# Side-chain substitutions in a minibinder against amidophosphoribosyltransferase

The target is amidophosphoribosyltransferase from Streptosporangiales, possibly a single domain of it.

Target sequence: MPGATDPWDVARRRVAQQAHYLRNALEPAPGVCYVCRGPAGAEWTRCYTCDQHLRAAQALAADAVVPISYAVKGRQHAHALAAYKAKFPAREIQTNLLNLLLLFLTDHHGCVAKVARVQQWTHAAVVPSTRGRTGEHPLRTLIGTQLRFPWAQLTANAEIPPESRAFHYDRFFVTTNDLGGAQVLLLDDTWTTGARVQSASYALKRAGAARVAAIVLGRHVNPGYDGWKPILELIKNEPYRQETCAVHV

Starting binder sequence: MKVKKAILKKNGKEYELKLLKSKEEELPIFINLVYDLEFDGKKIGVETISPGATFAAADYDDNGLKALTFYDPDKYDENDPSIPVITIYFE

Modelled complex:
């Protein structure tokens, strides 16, 4: 249980200090994509892009996609997601994102597991970077030693342009042997179209994974696209609440 | 996982720290790596799960975890060498 100097209490206060610029991703609803929580037509469960990805990936798409917060272009969370992976990132930004992710996993990994029908996490994975970044993925550097699961390894197919936003059946290759039955916690920092996450899920399931649940730190929002206006209106005065999530159960 | 060495870097110099004790503490989905170190007769503790207090950056190589670097996120400045940084290297 928390005490006066409990580091988890300190982390909760740090996330509470971020709450004014974070916005919980909405639960699925008419007008809100059931996959990515982006704008969708009222008569559709999925936005056009997610529908295309799920038609292509079929059963090999991610079993759940859970954005922690919307990341509105030009606002502080989107800035943090770009800055934490810069060559010389501010450590405060890295610490704030680490605390956000640690607390989300502490409080809500069970919610994610339930909706993805995960019995127990067996592996963690990150979606490989497409920016030609050398070295370890920034999320592995950030949280890689805190998760107690082995990491499934993915590499990017060099034949596919790094800037491509399209789903590809062979976008990533899994180099970890024996993923039979794996139940994978898949992490990424930012979701734009979701093609990379769904391509990673496809590769993991082709390699034998039974379940893949994706958690992303930010669901990118382009406020200049009119389709976002209804969602932006719903969340504009709703600061982030740690006690709930986009799939809370 | 076996510690190869622990290094304190301060003011452009490196000092080897003595490892007194290490342990792994399992939590439901996390693991906390805890190290009790000593420098110049004074004890120093670092741990990987100290959200809000200490940030531990991981470096990996082909064989797995290579190093953990610990620093105070509120004080660390890569342009100020007077701020100490502790790195634990693994075999």

Every structure and effect described here is a prediction, and none rests on a binding measurement.

## The loop around binder position 30 and its neighbours

The first design changes binder isoleucine 29 to phenylalanine and phenylalanine 55 to tryptophan. Ile29, in a loop, lies against the target's Leu105, His109 and Phe149 and shares a backbone hydrogen bond with Arg148. Phe55, on a strand, meets the target's Arg91, Gln94, Leu98 and Leu142.

The pair is inferior by the score, so the starting binder remains the current lead. Phe29 additionally reaches the target's Trp121, Leu147 and Leu185, while Trp55 trades Leu142 for Thr95. The broader contact brings no overall benefit, perhaps because one of the larger rings fits poorly.

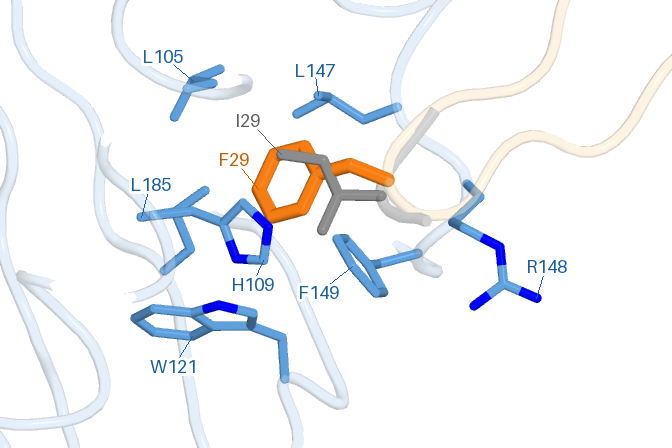
Isoleucine 29 to phenylalanine near target Leu105, His109, Trp121 and Phe149, with the old side chain gray, the new one orange and target residues blue. Here and below, any dashes link polar atoms that lie close in one sampled model; the description keeps to bonds found in a majority of the models.

The next design takes binder phenylalanine 30 to leucine, isoleucine 31 to alanine and tyrosine 71 to arginine. Phe30 sits among the target's Trp8, Leu102, Leu105, Thr106, Gln146 and Leu147. Ile31 bonds to the backbone of target Gln146 and touches Arg148, while Tyr71 rests on and hydrogen-bonds to target Arg91.

These substitutions are predicted to destabilize the complex severely, and no reliable binding arrangement emerges. Reduced hydrophobic bulk at positions 30 and 31 could be responsible, as could a positive charge placed beside the target's Arg91.

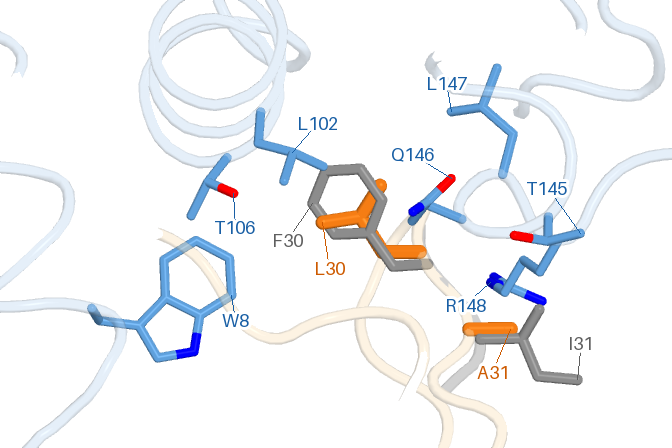
Phenylalanine 30 to leucine and isoleucine 31 to alanine, with target Trp8, Leu102, Gln146 and Arg148.

Another design combines binder proline 28 to leucine with phenylalanine 30 to isoleucine. Pro28 makes a backbone hydrogen bond to target Arg148, and Phe30 occupies the largely hydrophobic site around target Trp8 and Leu102.

The result is far inferior by the score, and again the binder cannot be placed with confidence. Both designs lacking Phe30 fare this way, suggesting that the site needs its ring. Neither isolates that substitution, however, and losing proline may also loosen the loop.

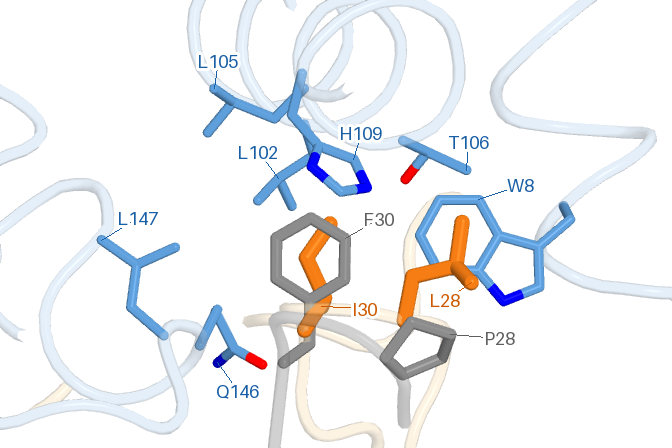
Phenylalanine 30 to isoleucine and proline 28 to leucine, with target Trp8, Leu102, Leu105 and His109.

## The loop and strand spanning binder positions 49 to 58

Binder isoleucine 49 to leucine is tested with aspartate 74 to isoleucine. Both are loop positions: Ile49 touches the target's Trp8 and Gln146, and Asp74 forms a salt bridge with its Arg14.

A large stabilization of the complex is predicted, and this design becomes the current lead. Leu49 keeps the old partners and adds target Leu102, while Ile74 lies against Arg14 without the charge pairing. Leucine branches farther from the backbone than isoleucine, which may let it reach deeper into the hydrophobic patch, although either substitution could supply the gain.

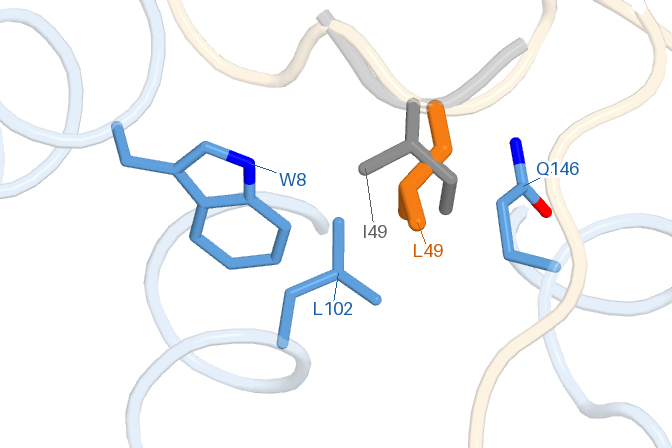
Isoleucine 49 to leucine, with target Trp8, Leu102 and Gln146.

On the binder strand that follows this loop, alanine 57 to leucine is tested alone. The alanine only grazes target Thr141.

By the score the design is superior, and Leu57 is carried forward in the current lead. It contacts the target's Gln94 and Leu142, while binder Phe55 gains contact with Thr95 and binder Ala58 with Thr141. The longer nonpolar side chain probably fills space that a methyl group leaves empty.

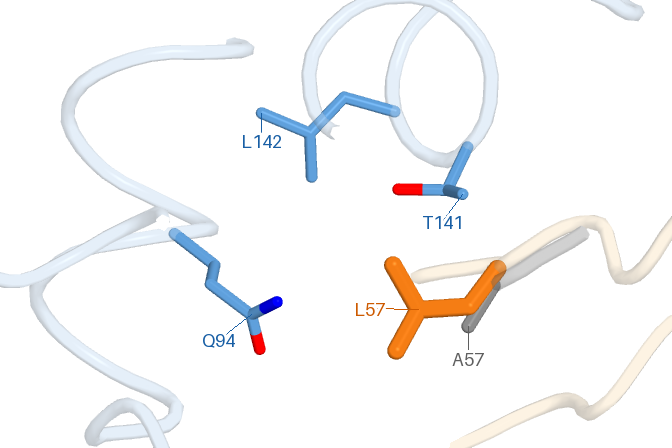
Alanine 57 to leucine, with target Gln94, Thr141 and Leu142.

Binder proline 51 to leucine alters a loop residue that, in the current lead, nestles against the target's Trp8, Ala11 and Leu102.

This substitution is predicted to destabilize the complex greatly. Leu51 retains those partners and adds target Pro7 and a backbone hydrogen bond to Asn99, but its neighbours lose ground. Binder Thr48 gives up its hydrogen bond to Gln146, Leu49 leaves Leu102, and Ser50 leaves Pro7. The compact, rigid proline appears to hold the whole loop in a productive shape.

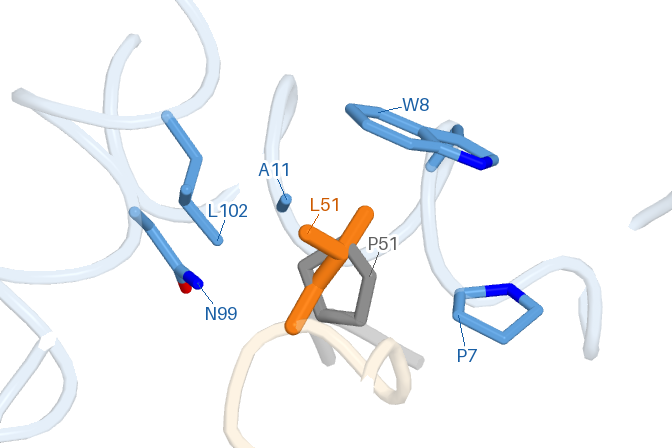
Proline 51 to leucine, with target Pro7, Trp8, Ala11, Asn99 and Leu102.

Binder alanine 58 to glycine removes a methyl group from the strand. Ala58 touches target Thr141 and also forms a backbone hydrogen bond with it.

The design is much inferior by the score. Gly58 preserves the hydrogen bond but loses the packing. Since that contact is small, part of the cost plausibly comes from glycine's flexibility and its weak tendency to form strands.

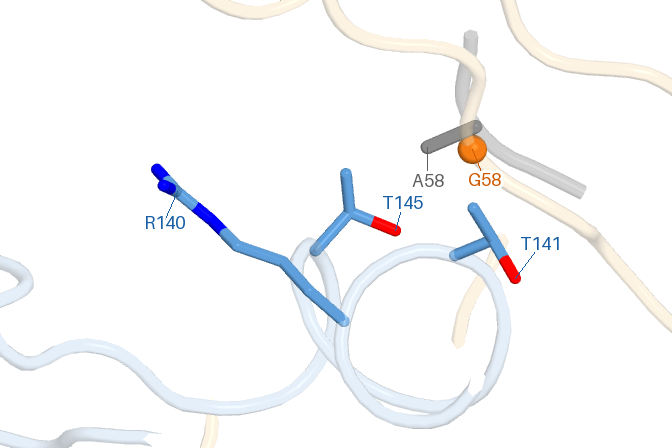
Alanine 58 to glycine, with target Arg140, Thr141 and Thr145.

The following design pairs binder leucine 49 to lysine with alanine 56 to valine. Leu49 contacts the target's Trp8, Leu102 and Gln146, whereas Ala56 merely brushes Thr141, Leu142 and Gln146.

Strong destabilization of the complex is predicted. Lys49 keeps only Trp8, and Val56 makes just a glancing contact with Leu142. Binder Thr48, Leu57 and Ala58 also lose interactions. A charged side chain probably suits the hydrophobic patch poorly, though the branched valine may disturb the strand as well.

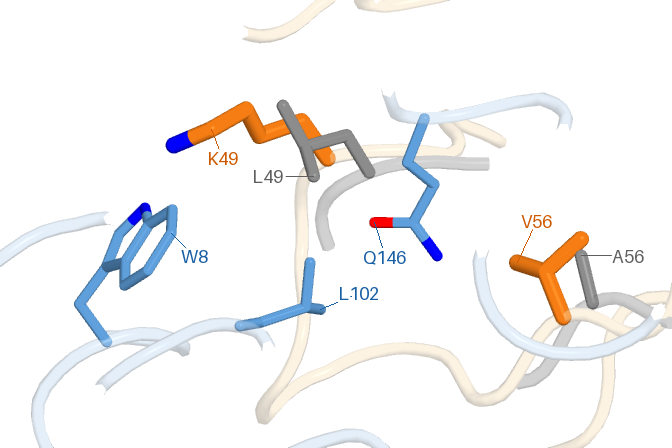
Leucine 49 to lysine and alanine 56 to valine, with target Trp8, Leu102 and Gln146.

## Sites on either side of target residues 140 to 149

Binder isoleucine 29 to valine shortens the side chain that meets the target's Leu105, His109 and Phe149.

By the score, this design is inferior to the current lead. Val29 maintains the backbone bond to target Arg148 but no longer reaches Leu105, suggesting that isoleucine's extra carbon provides useful packing.

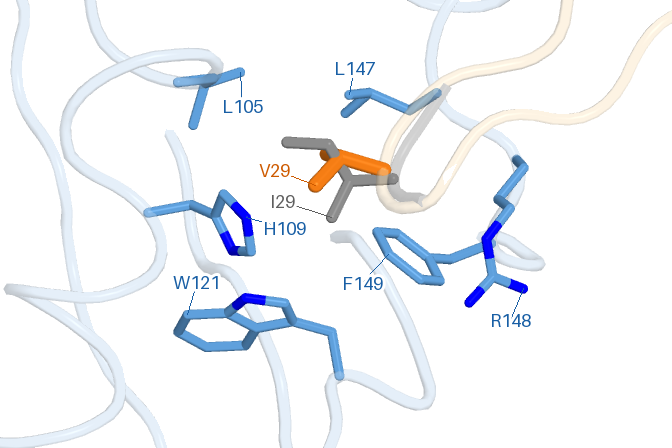
Isoleucine 29 to valine, with target Leu105, His109, Arg148 and Phe149.

A further design changes binder isoleucine 31 to valine, phenylalanine 55 to leucine and tyrosine 60 to phenylalanine, all on strands. In the current lead, Ile31 touches the target's Gln146 and Arg148; Phe55 touches Arg91, Gln94, Thr95, Leu98 and Leu142; and Tyr60 touches Glu136 and Arg140.

The combination is predicted to stabilize the complex, and all three substitutions enter the current lead. Val31 keeps its predecessor's contacts, Leu55 retains only Arg91 and Gln94, and Phe60 lies on Arg140 and Gly144. Binder Leu57 gains target Thr141, while binder Asp59 comes near the like-charged Glu136. Smaller side chains may let the strands settle more comfortably, but the contacts offer no clear explanation, and no single substitution can be credited.

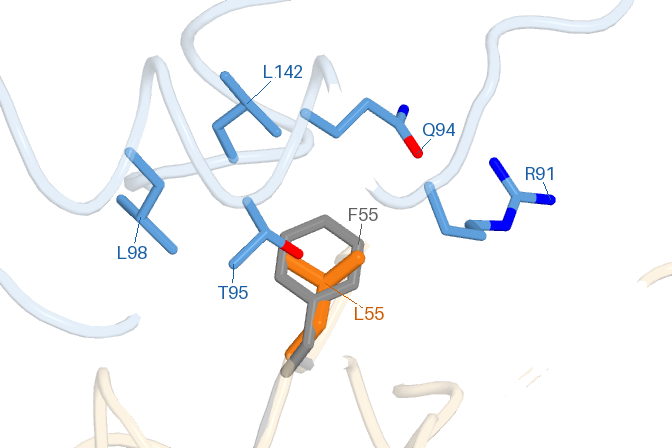
Phenylalanine 55 to leucine, with target Arg91, Gln94, Thr95, Leu98 and Leu142.

Binder isoleucine 29 to aspartate is then combined with leucine 49 to valine and proline 51 to aspartate. Ile29 covers the target's Leu105, His109 and Phe149, while Leu49 and Pro51 both meet its Trp8 and Leu102.

This design is far inferior by the score and yields no dependable model of the complex. Burying carboxylates against nonpolar surfaces is generally costly, and that may compound the shorter reach of valine and the loss of proline's rigidity.

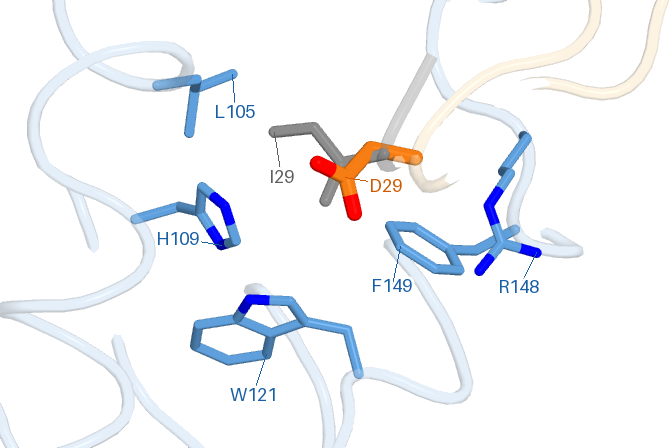
Isoleucine 29 to aspartate, with the variant laid onto the earlier design's pose beside target Leu105, His109, Trp121 and Phe149.

Binder leucine 49 to isoleucine, a reversion, accompanies phenylalanine 60 to arginine. Leu49 spans the target's Trp8, Leu102 and Gln146, and Phe60 rests on its Arg140 and Gly144.

The two together are predicted to destabilize the complex. Ile49 loses Leu102, consistent with the earlier inference about leucine's reach. Arg60 forms a salt bridge with target Glu136 and a hydrogen bond to the Gly144 backbone, but sits close to the positive Arg140. Repulsion may offset those gains, although the lost packing at position 49 could explain the outcome on its own.

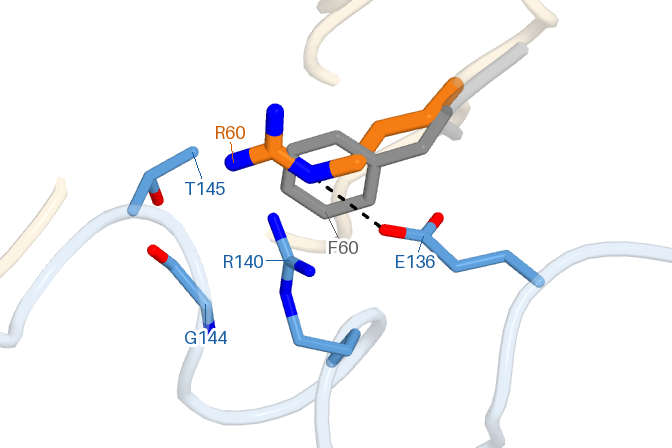
Phenylalanine 60 to arginine, with target Glu136, Arg140, Gly144 and Thr145.

Another design takes binder valine 31 to tyrosine and leucine 49 to lysine. Val31 bonds to the backbone of target Gln146 and touches both Gln146 and Arg148; Leu49 lies on the target's Trp8, Leu102 and Gln146.

The score places this design far below the current lead. Tyr31 keeps the backbone bond but loses its packing on Gln146, and Lys49 again touches only Trp8. A new salt bridge between binder Glu26 and target Arg148 does not compensate. The recurring pattern points toward lysine as a liability, though tyrosine may contribute.

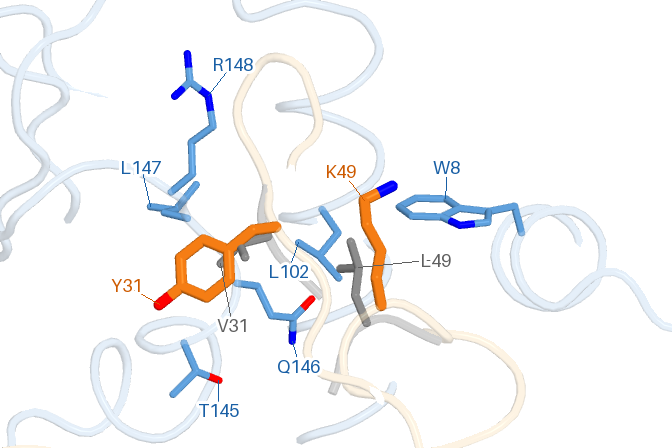
Valine 31 to tyrosine and leucine 49 to lysine, with target Trp8, Leu102, Gln146 and Arg148.

## Binder positions 27, 53 and 56

Binder leucine 27 to phenylalanine alters a loop residue whose backbone hydrogen-bonds to target Arg148.

Predicted stability is essentially unchanged, and the current lead stands. Phe27 makes the same bond and adds no packing, so the side chain probably matters little to the interface.

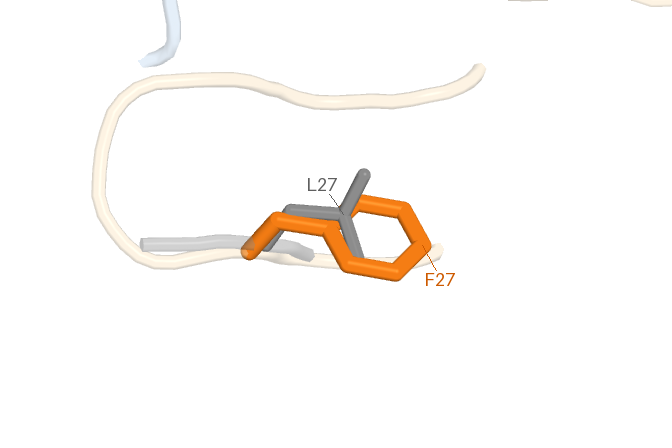
Leucine 27 to phenylalanine, with no target residue close enough to be drawn.

Binder alanine 53 to glutamate is paired with alanine 56 to proline. Ala53, in a loop, scarcely meets target Pro7, and Ala56 skims the target's Thr141, Leu142 and Gln146.

The design is about level with the current lead by the score and is not adopted. Glu53 now rests on Pro7, while Pro56 stays in only marginal contact. Binder Thr48 loses its hydrogen bond to target Gln146, but binder Asp59 is no longer near Glu136, so small gains and losses may cancel.

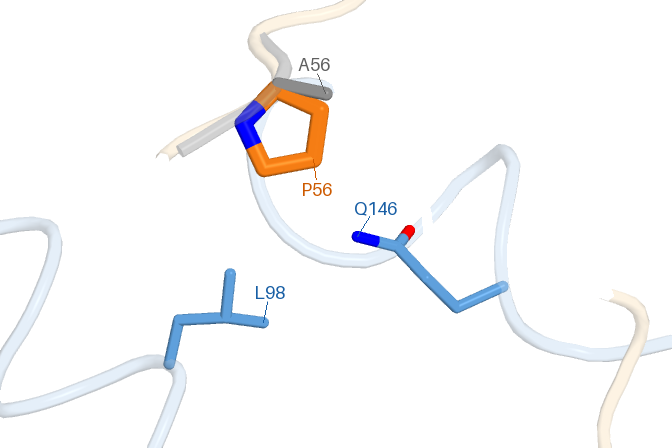
Alanine 56 to proline, with target Leu98 and Gln146.

## What the predictions favor at this interface

The best design overall carries Val31, Leu49, Leu55, Leu57, Phe60 and Ile74. It is far superior to the starting binder by the score, and its interface is predicted with confidence.

Final binder sequence: MKVKKAILKKNGKEYELKLLKSKEEELPIFVNLVYDLEFDGKKIGVETLSPGATLALADFDDNGLKALTFYDPIKYDENDPSIPVITIYFE

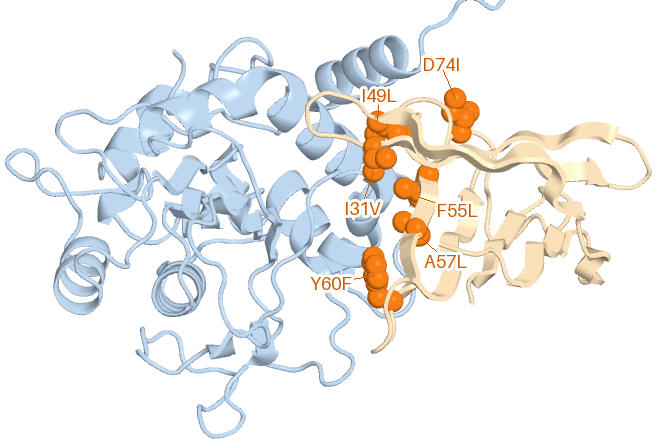
The final complex, with the target pale blue, the binder pale orange and the side chains that differ from the start as orange spheres.

The predictions favor a binder that covers the target's hydrophobic surface at Trp8, Leu102 and Leu105 with well-fitted nonpolar side chains. Isoleucine at binder position 29 and proline at 51 are supported by single substitutions, and phenylalanine at 30 and leucine at 49 by combined ones. Hydrogen bonds from the binder's backbone to the target's Thr141, Gln146 and Arg148 anchor this packing.

Along the binder strand facing target Gln94 and Thr141, the predictions favor leucine at 57 and alanine over glycine at 58. Valine at 31, leucine at 55 and phenylalanine at 60 are favored as a group. Binder Tyr71 retains its hydrogen bond to target Arg91, whereas the salt bridge from position 74 appears dispensable and position 27 accepts either leucine or phenylalanine.

The predictions argue against charges at binder positions 29, 49 and 51, smaller side chains at 29 or 30, and the loss of backbone rigidity at 51 or 58. They also caution against adding bulk simply to gain contacts, since a new contact can come at the expense of its neighbours' fit.